# Fitting a Minibinder to a Histone-Like Domain

A lone phenylalanine sits among the aliphatic and acidic side chains of a largely helical site on the target, a transcription factor CBF/NF-Y/archaeal histone domain-containing protein. All structures and binding effects described here were computed, not measured.

Target sequence: MDLPLASAEKILKKSNMRISNDAVKEFAILLEEITADIASEATAIAKSEHRKTVNVSDILEARRKIE

Starting 94-residue binder: MSEEERVEAIKEKMRELKRNMPRMSMDEIFREVEELIRELNALPSVTEEEFRSIRRIFGGILLAAIDKGASEEEIGKLAALQGEALAELRKKIR

Structure prediction before any mutation:
Amino acid sequence: MDLPLASAEKILKKSNMRISNDAVKEFAILLEEITADIASEATAIAKSEHRKTVNVSDILEARRKIE
Amino acid sequence: MSEEERVEAIKEKMRELKRNMPRMSMDEIFREVEELIRELNALPSVTEEEFRSIRRIFGGILLAAIDKGASEEEIGKLAALQGEALAELRKKIR
Repeated sequence: MDLPLASAEKILKKSNMRISNDAVKEFAILLEEITADIASEATAIAKSEHRKTVNVSDILEARRKIE
Repeated sequence: MSEEERVEAIKEKMRELKRNMPRMSMDEIFREVEELIRELNALPSVTEEEFRSIRRIFGGILLAAIDKGASEEEIGKLAALQGEALAELRKKIR
């Protein structure tokens, strides 16, 4: 919950742009959504292969599936 | 064209950009994103569902930029453009 905001600020700092507080909040929500979608899909992939462990390959496949 | 149709047309352009990004330079990508943002800013309103859908497609575009190896500065700029666009679009949720 607080991790997406700190991560969003770090990413946005690299732009060297002035960014509104509302834009920081919106990007943090976007980032949280991506993270949640990737985690959910990677878990589903591991489960579909009858595994309890999420591998790096599952994360990479999950990223490709999230359009 | 109805508001719903305008939103769907923009969303399809965003999906097409995402599909084309592997063959595009980052400069071309920024130009397309800025044009799409201008189209979003011209919308009179969006539903909550349309807003969330647009946010999700922006997320896919960000991931595609990461996958093609965009620099930290380029990712930061894209994130800033997306954040400002979403902040403006949120004001139009009906």

At the outset, binder Leu62 and Ala79 lay against that phenylalanine, target Phe27, while binder Arg55, Arg56 and Arg90 paired with the target's acids. Each mutant was built on the best binder so far, the working design, and superseded it only if predicted to bind better.

## The central face of the target

The first mutant combined Gly59→Gln in binder helix 3 with Ala87→Gly in helix 4. Of the two binders, the working design was predicted to be the better. Gln59 reached target Leu30, Glu33 and Ile34, forming two hydrogen bonds, but binder Arg56 lost its salt bridge to Glu33, and Gly87 gave up alanine's contact with target Asp22. Either loss may have outweighed the gains.

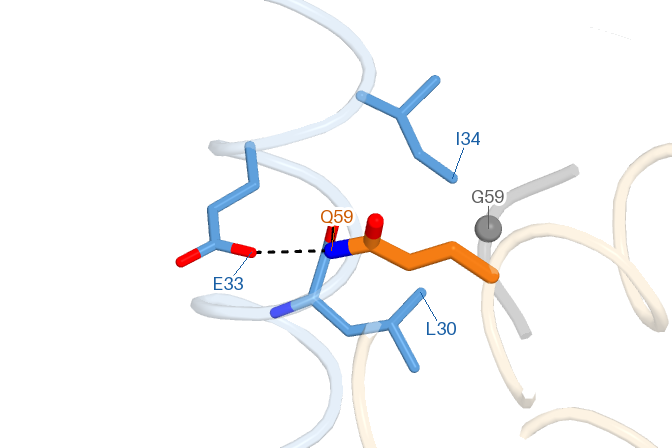
Gly59→Gln beside target Leu30, Glu33 and Ile34, with the old side chain gray, the new one orange and target residues blue. Only one of the repeated predictions is pictured each time, with dashes for its possible hydrogen bonds; the text goes by what most predictions agree on, which may be fewer bonds.

Carrying Ile66→Leu, Glu72→Arg, Gly83→Asp and Leu86→Met, the binder was predicted to be far weaker. It could not be placed reliably on the target. Arg72 would have exchanged a salt bridge with target Lys14 for repulsion, and Asp83 would have brought an acid near target Glu26, though neither was tested alone.

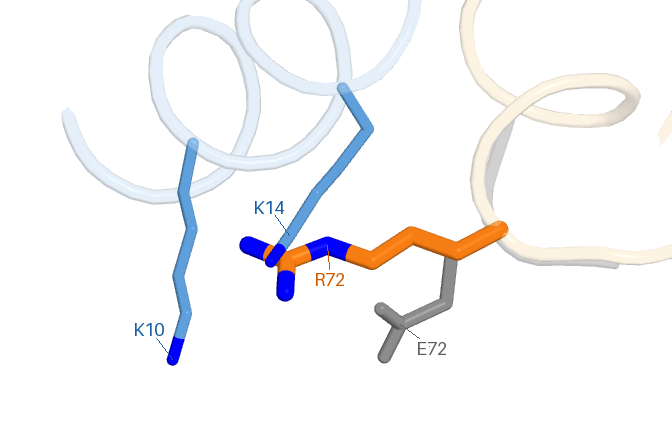
Glu72→Arg, overlaid on the earlier pose, with target Lys10 and Lys14.

The predicted effect of Leu63→Phe, Gln82→Arg, Glu84→Asp and Leu86→Ala was much weaker binding. No dependable complex emerged. Leu63 had rested on target Ile34, Glu84 had hydrogen-bonded to target Ser20, and Leu86 had lain against target Glu26, so several contacts were put at risk together.

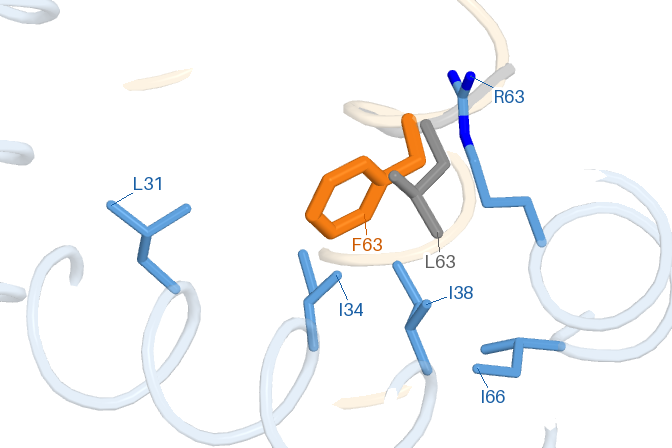
Leu63→Phe, overlaid on the earlier pose, with target Leu31, Ile34, Ile38, Arg63 and Ile66.

Gly83→Leu alone was predicted to make a far looser binder, with no well-defined binding mode. The glycine in helix 4 had just skimmed target Ala23, Glu26 and Phe27. Having no side chain probably let the helices approach closely, which would also explain a difficulty with the earlier aspartate.

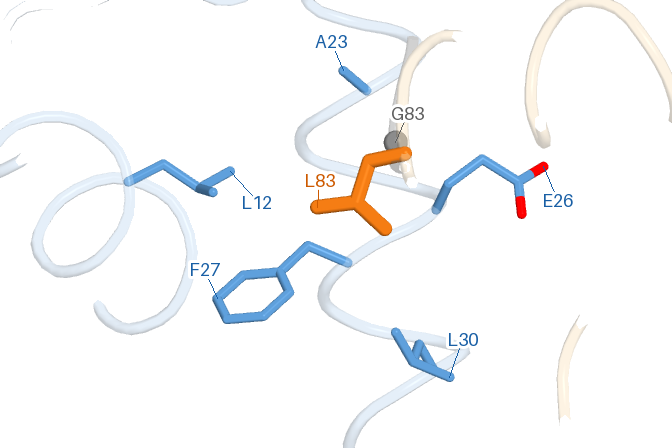
Gly83→Leu among target Leu12, Ala23, Glu26, Phe27 and Leu30.

## The two ends of the site

Between the working design and the Asp67→Ser mutant, the prediction favored the mutant. The aspartate in helix 3 had formed a salt bridge with target Arg63; serine instead hydrogen-bonded to target Glu67, and binder Leu63 settled against Arg63. A neutral hydroxyl plausibly suited this mixed-charge patch better than an acid. Ser67 was carried forward.

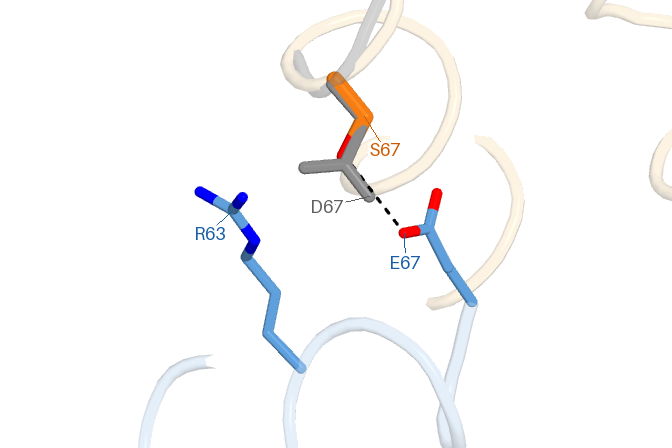
Asp67→Ser with target Arg63 and Glu67.

With Glu73→Gln and Ala80→Pro in helix 4, the binder was expected to be far weaker. Gln73 lost the faint contacts with target residues 14–16. Pro80 kept target Ile19 but exchanged Met17 for Leu12, and binder Lys77 also left Met17. New contacts elsewhere did not compensate, perhaps because proline, lacking an amide hydrogen, strained the helix.

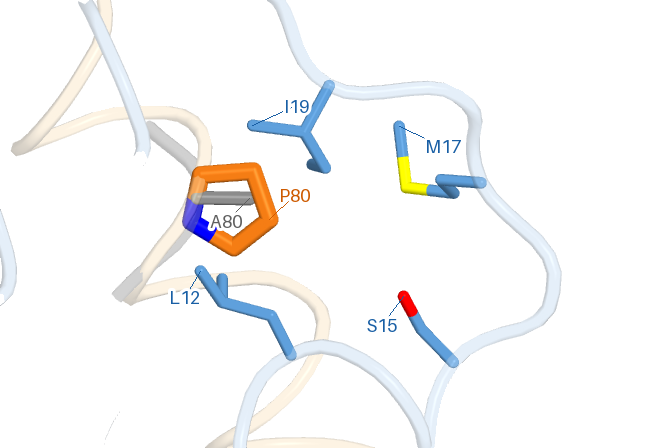
Ala80→Pro with target Leu12, Ser15, Met17 and Ile19.

The predicted effect of Lys77→Asp with Ala87→Ile was a large loss of binding. The mutant found no convincing position on the target. A short acid may have been a poor substitute for lysine's long chain against target Met17, or branched isoleucine may have crowded target Asp22.

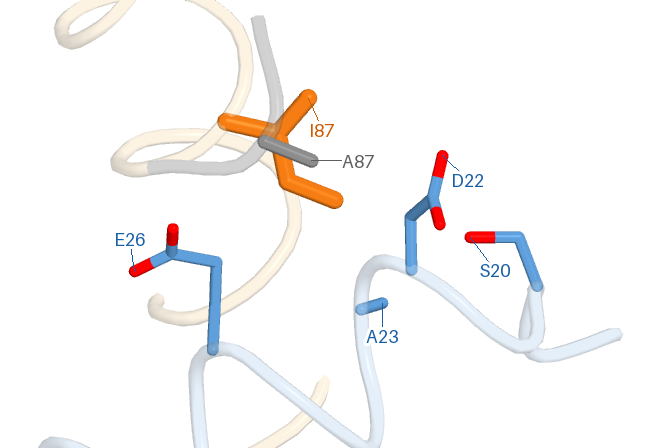
Ala87→Ile with target Ser20, Asp22, Ala23 and Glu26.

Leu86→Trp was expected to loosen binding greatly, and the complex was poorly defined. Leucine had fitted against target Glu26, and the rigid indole was presumably too large for that space. The earlier methionine and alanine mutants had also fared badly, though alongside other replacements.

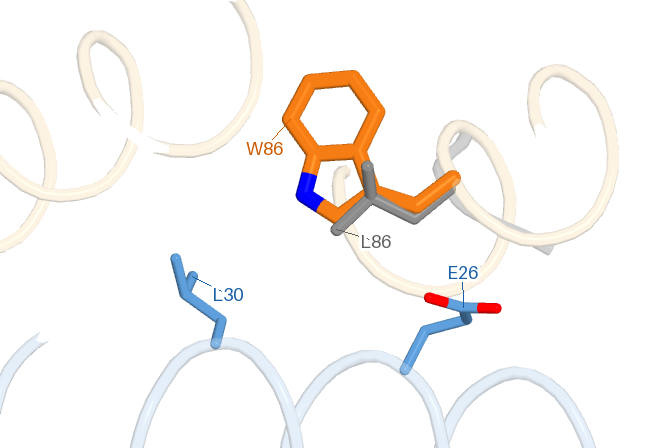
Leu86→Trp with target Glu26 and Leu30.

Of the working design and the mutant bearing Ile66→Gln and Glu84→Ser, the mutant was the better predicted binder. In helix 3, Ile66 had made no lasting contact, whereas Gln66 hydrogen-bonded to target Arg63, as did the backbone of binder Leu63. Ser84 surrendered glutamate's hydrogen bonds to target Ser20, and binder Lys77 and Ala80 left target Met17. The bonds to Arg63 may have outweighed these losses, but the replacements were not separated. Both entered the working design.

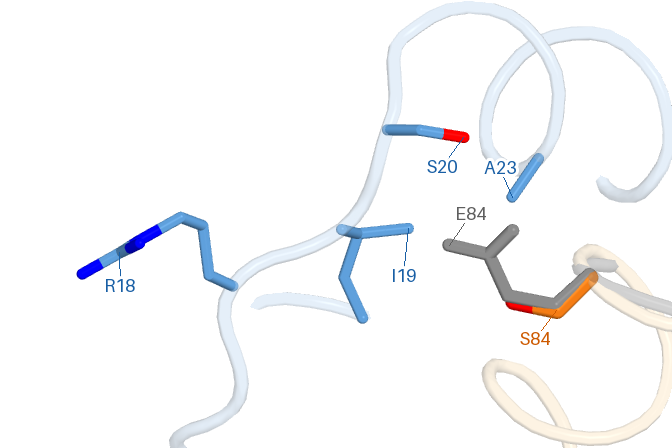
Glu84→Ser with target Arg18, Ile19, Ser20 and Ala23.

## An outlying loop and the face of helix 3

Carrying Pro22→Arg, the binder was predicted to bind about as well as the working design. Neither residue at this loop position maintained contact with the target, so the new charge had no evident partner. Proline stayed.

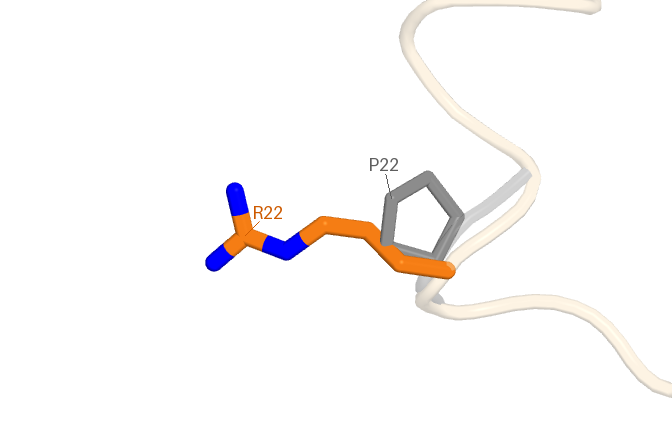
Pro22→Arg, with no target residue near enough to be drawn.

The computed effect of Arg52→Glu, Gly59→Leu, Glu73→Asp and Lys77→Leu was far weaker binding. No trustworthy arrangement was found. Glu52 would have put like charges together near target Glu33, and Leu59 would have added bulk where glycine lay close to target Leu30 and Ile34. Both mutants that enlarged Gly59 thus lost ground, although neither isolated it.

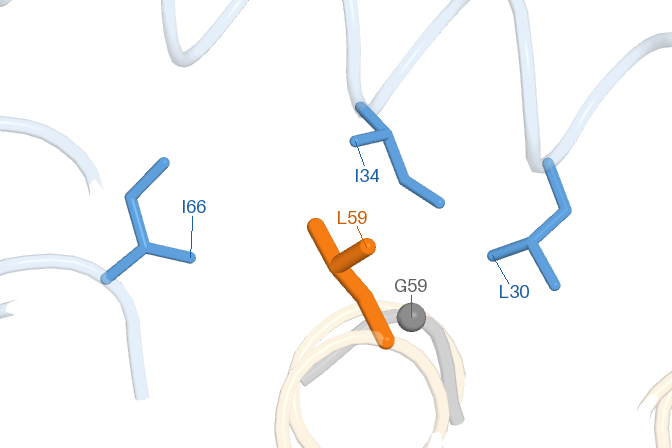
Gly59→Leu with target Leu30, Ile34 and Ile66.

Ala64→Val was predicted to make the binder neither tighter nor looser. Valine turned a glancing contact with target Glu67 into a fuller one, apparently too little to matter alone. It was not adopted at this stage.

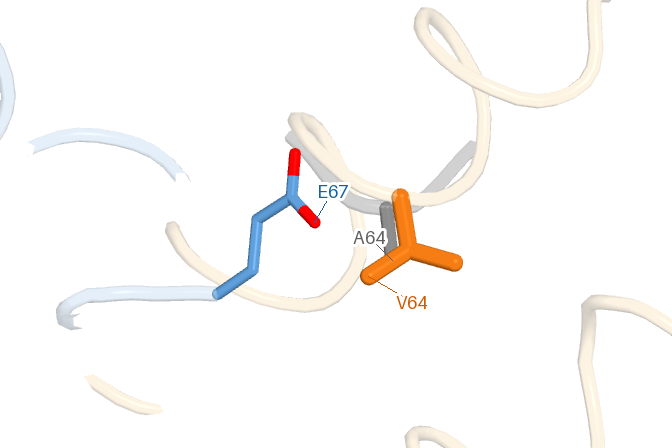
Ala64→Val with target Glu67.

Between the working design and the mutant with Gly60→Ile and Glu73→Lys, the prediction favored neither. Ile60 leaned on target Glu67, which glycine had only grazed, while position 73 stayed at the fringe of target residues 14–16. Binder Ala80 regained target Met17, but Arg56 lost target Glu33 and Lys77 lost target Ser15. Gains and losses may have cancelled, and the working design stood.

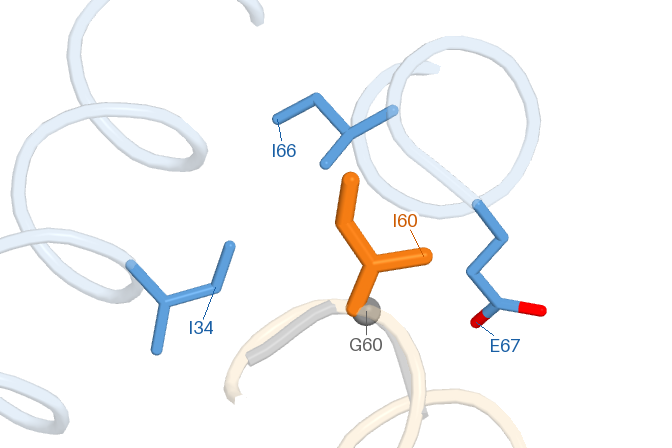
Gly60→Ile with target Ile34, Ile66 and Glu67.

Carrying Phe51→Met, Gly60→Ile, Ala64→Val and Glu73→Lys together, the binder was predicted to be stronger. Ile60 now covered target Ile66 and Glu67, and Val64 also met Glu67. Binder Arg55 lay more closely against target Glu33 as Arg56 let go of it. Met51, like the phenylalanine, only brushed target Glu26, and Lys73 remained peripheral. Ile60 and Val64 may have worked as a joint nonpolar surface, but a contribution from Met51 could not be excluded. All four were kept.

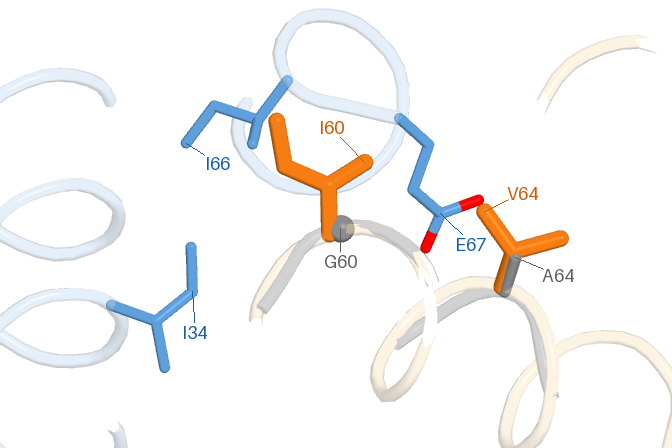
Gly60→Ile and Ala64→Val with target Ile34, Ile66 and Glu67.

## Helix 4 and its neighbors

The expected effect of Ser84→Pro with Ala87→Ser was little change in binding. Both new residues touched target Ala23, and Ser87 preserved the contact with target Asp22. Binder Ala79 and Ala80 gained target Leu12 and Met17, respectively, while Gln82 lost target Leu30. These small side chains seemed tolerated, but were not retained.

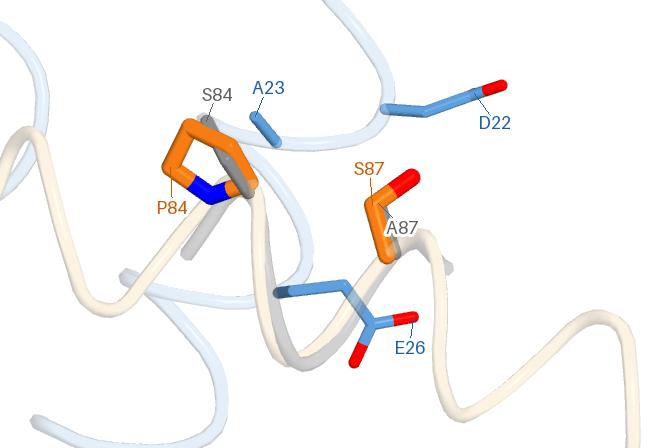
Ala87→Ser and Ser84→Pro with target Asp22, Ala23 and Glu26.

Ala79→Leu was predicted to make a much looser binder. Leucine still met target Phe27 and reached Leu31 as well, and binder Lys77 and Ala80 returned to target Met17. However, binder Leu62 lost Phe27, suggesting that the extra bulk disturbed the fit around the ring.

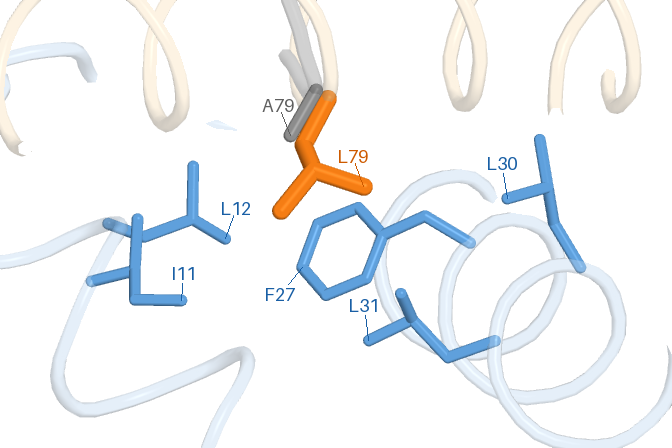
Ala79→Leu with target Ile11, Leu12, Phe27, Leu30 and Leu31.

Of the working design and the mutant with Arg55→Gln, Lys73→Arg, Leu86→Val and Ala87→Tyr, the working design was by far the better predicted binder. The mutant's placement was uncertain. Glutamine could not reproduce the salt bridge to target Glu33, valine had less reach toward target Glu26 and Leu30, and tyrosine may have crowded target Asp22. Their separate effects were unresolved.

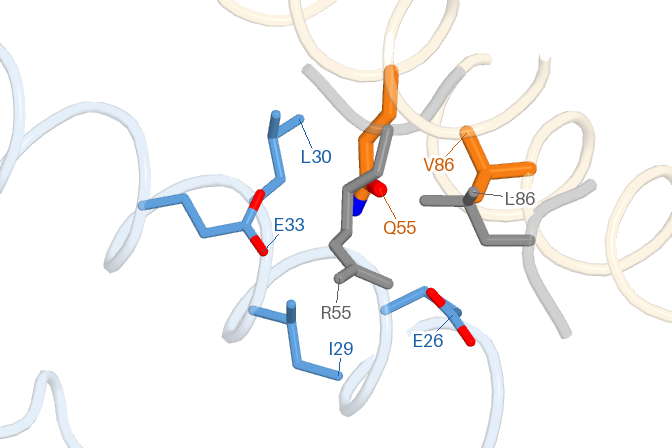
Arg55→Gln and Leu86→Val with target Glu26, Ile29, Leu30 and Glu33.

## The complete interface

The best design carried Phe51→Met, Gly60→Ile, Ala64→Val, Ile66→Gln, Asp67→Ser, Glu73→Lys and Glu84→Ser. It was predicted to bind far better than the starting binder, through a confidently modelled interface.

Final sequence: MSEEERVEAIKEKMRELKRNMPRMSMDEIFREVEELIRELNALPSVTEEEMRSIRRIFGIILLVAQSKGASEKEIGKLAALQGSALAELRKKIR

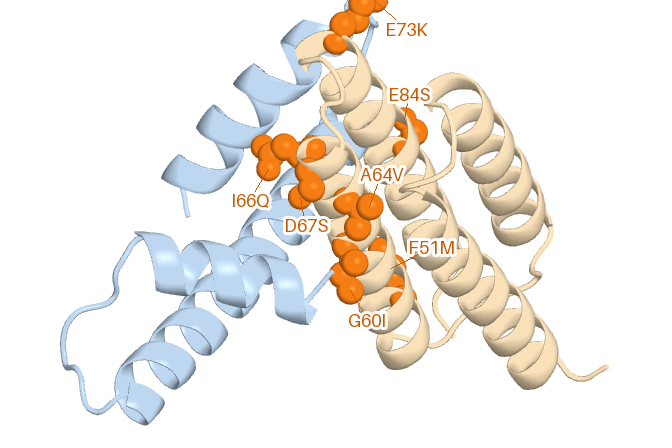
The final complex, with the target pale blue, the binder pale orange and side chains that differ from the start as orange spheres.

The predictions favored a closely fitted nonpolar center: binder Leu62 and a small Ala79 against target Phe27, Leu63 against target Ile34 and Ile38, and Leu86 against target Glu26 and Leu30. Around it, the preferred design kept complementary charges, with binder Arg55, Arg56 and Arg90 facing target Glu33, Asp37 and Glu26, and binder Glu72 facing target Lys14.

Near the target's C-terminus, the models favored neutral hydrogen-bonding residues at binder positions 66 and 67 for target Arg63 and Glu67. Aliphatic side chains at binder positions 60 and 64 suited target Ile66 and Glu67, though they helped only as part of a combination.

The clearest things to avoid were bulky replacements at binder positions 79, 83 and 86, each predicted to be very costly alone. Evidence from combined replacements also favored keeping glycine at 59, alanine or serine at 87, and no proline at 80.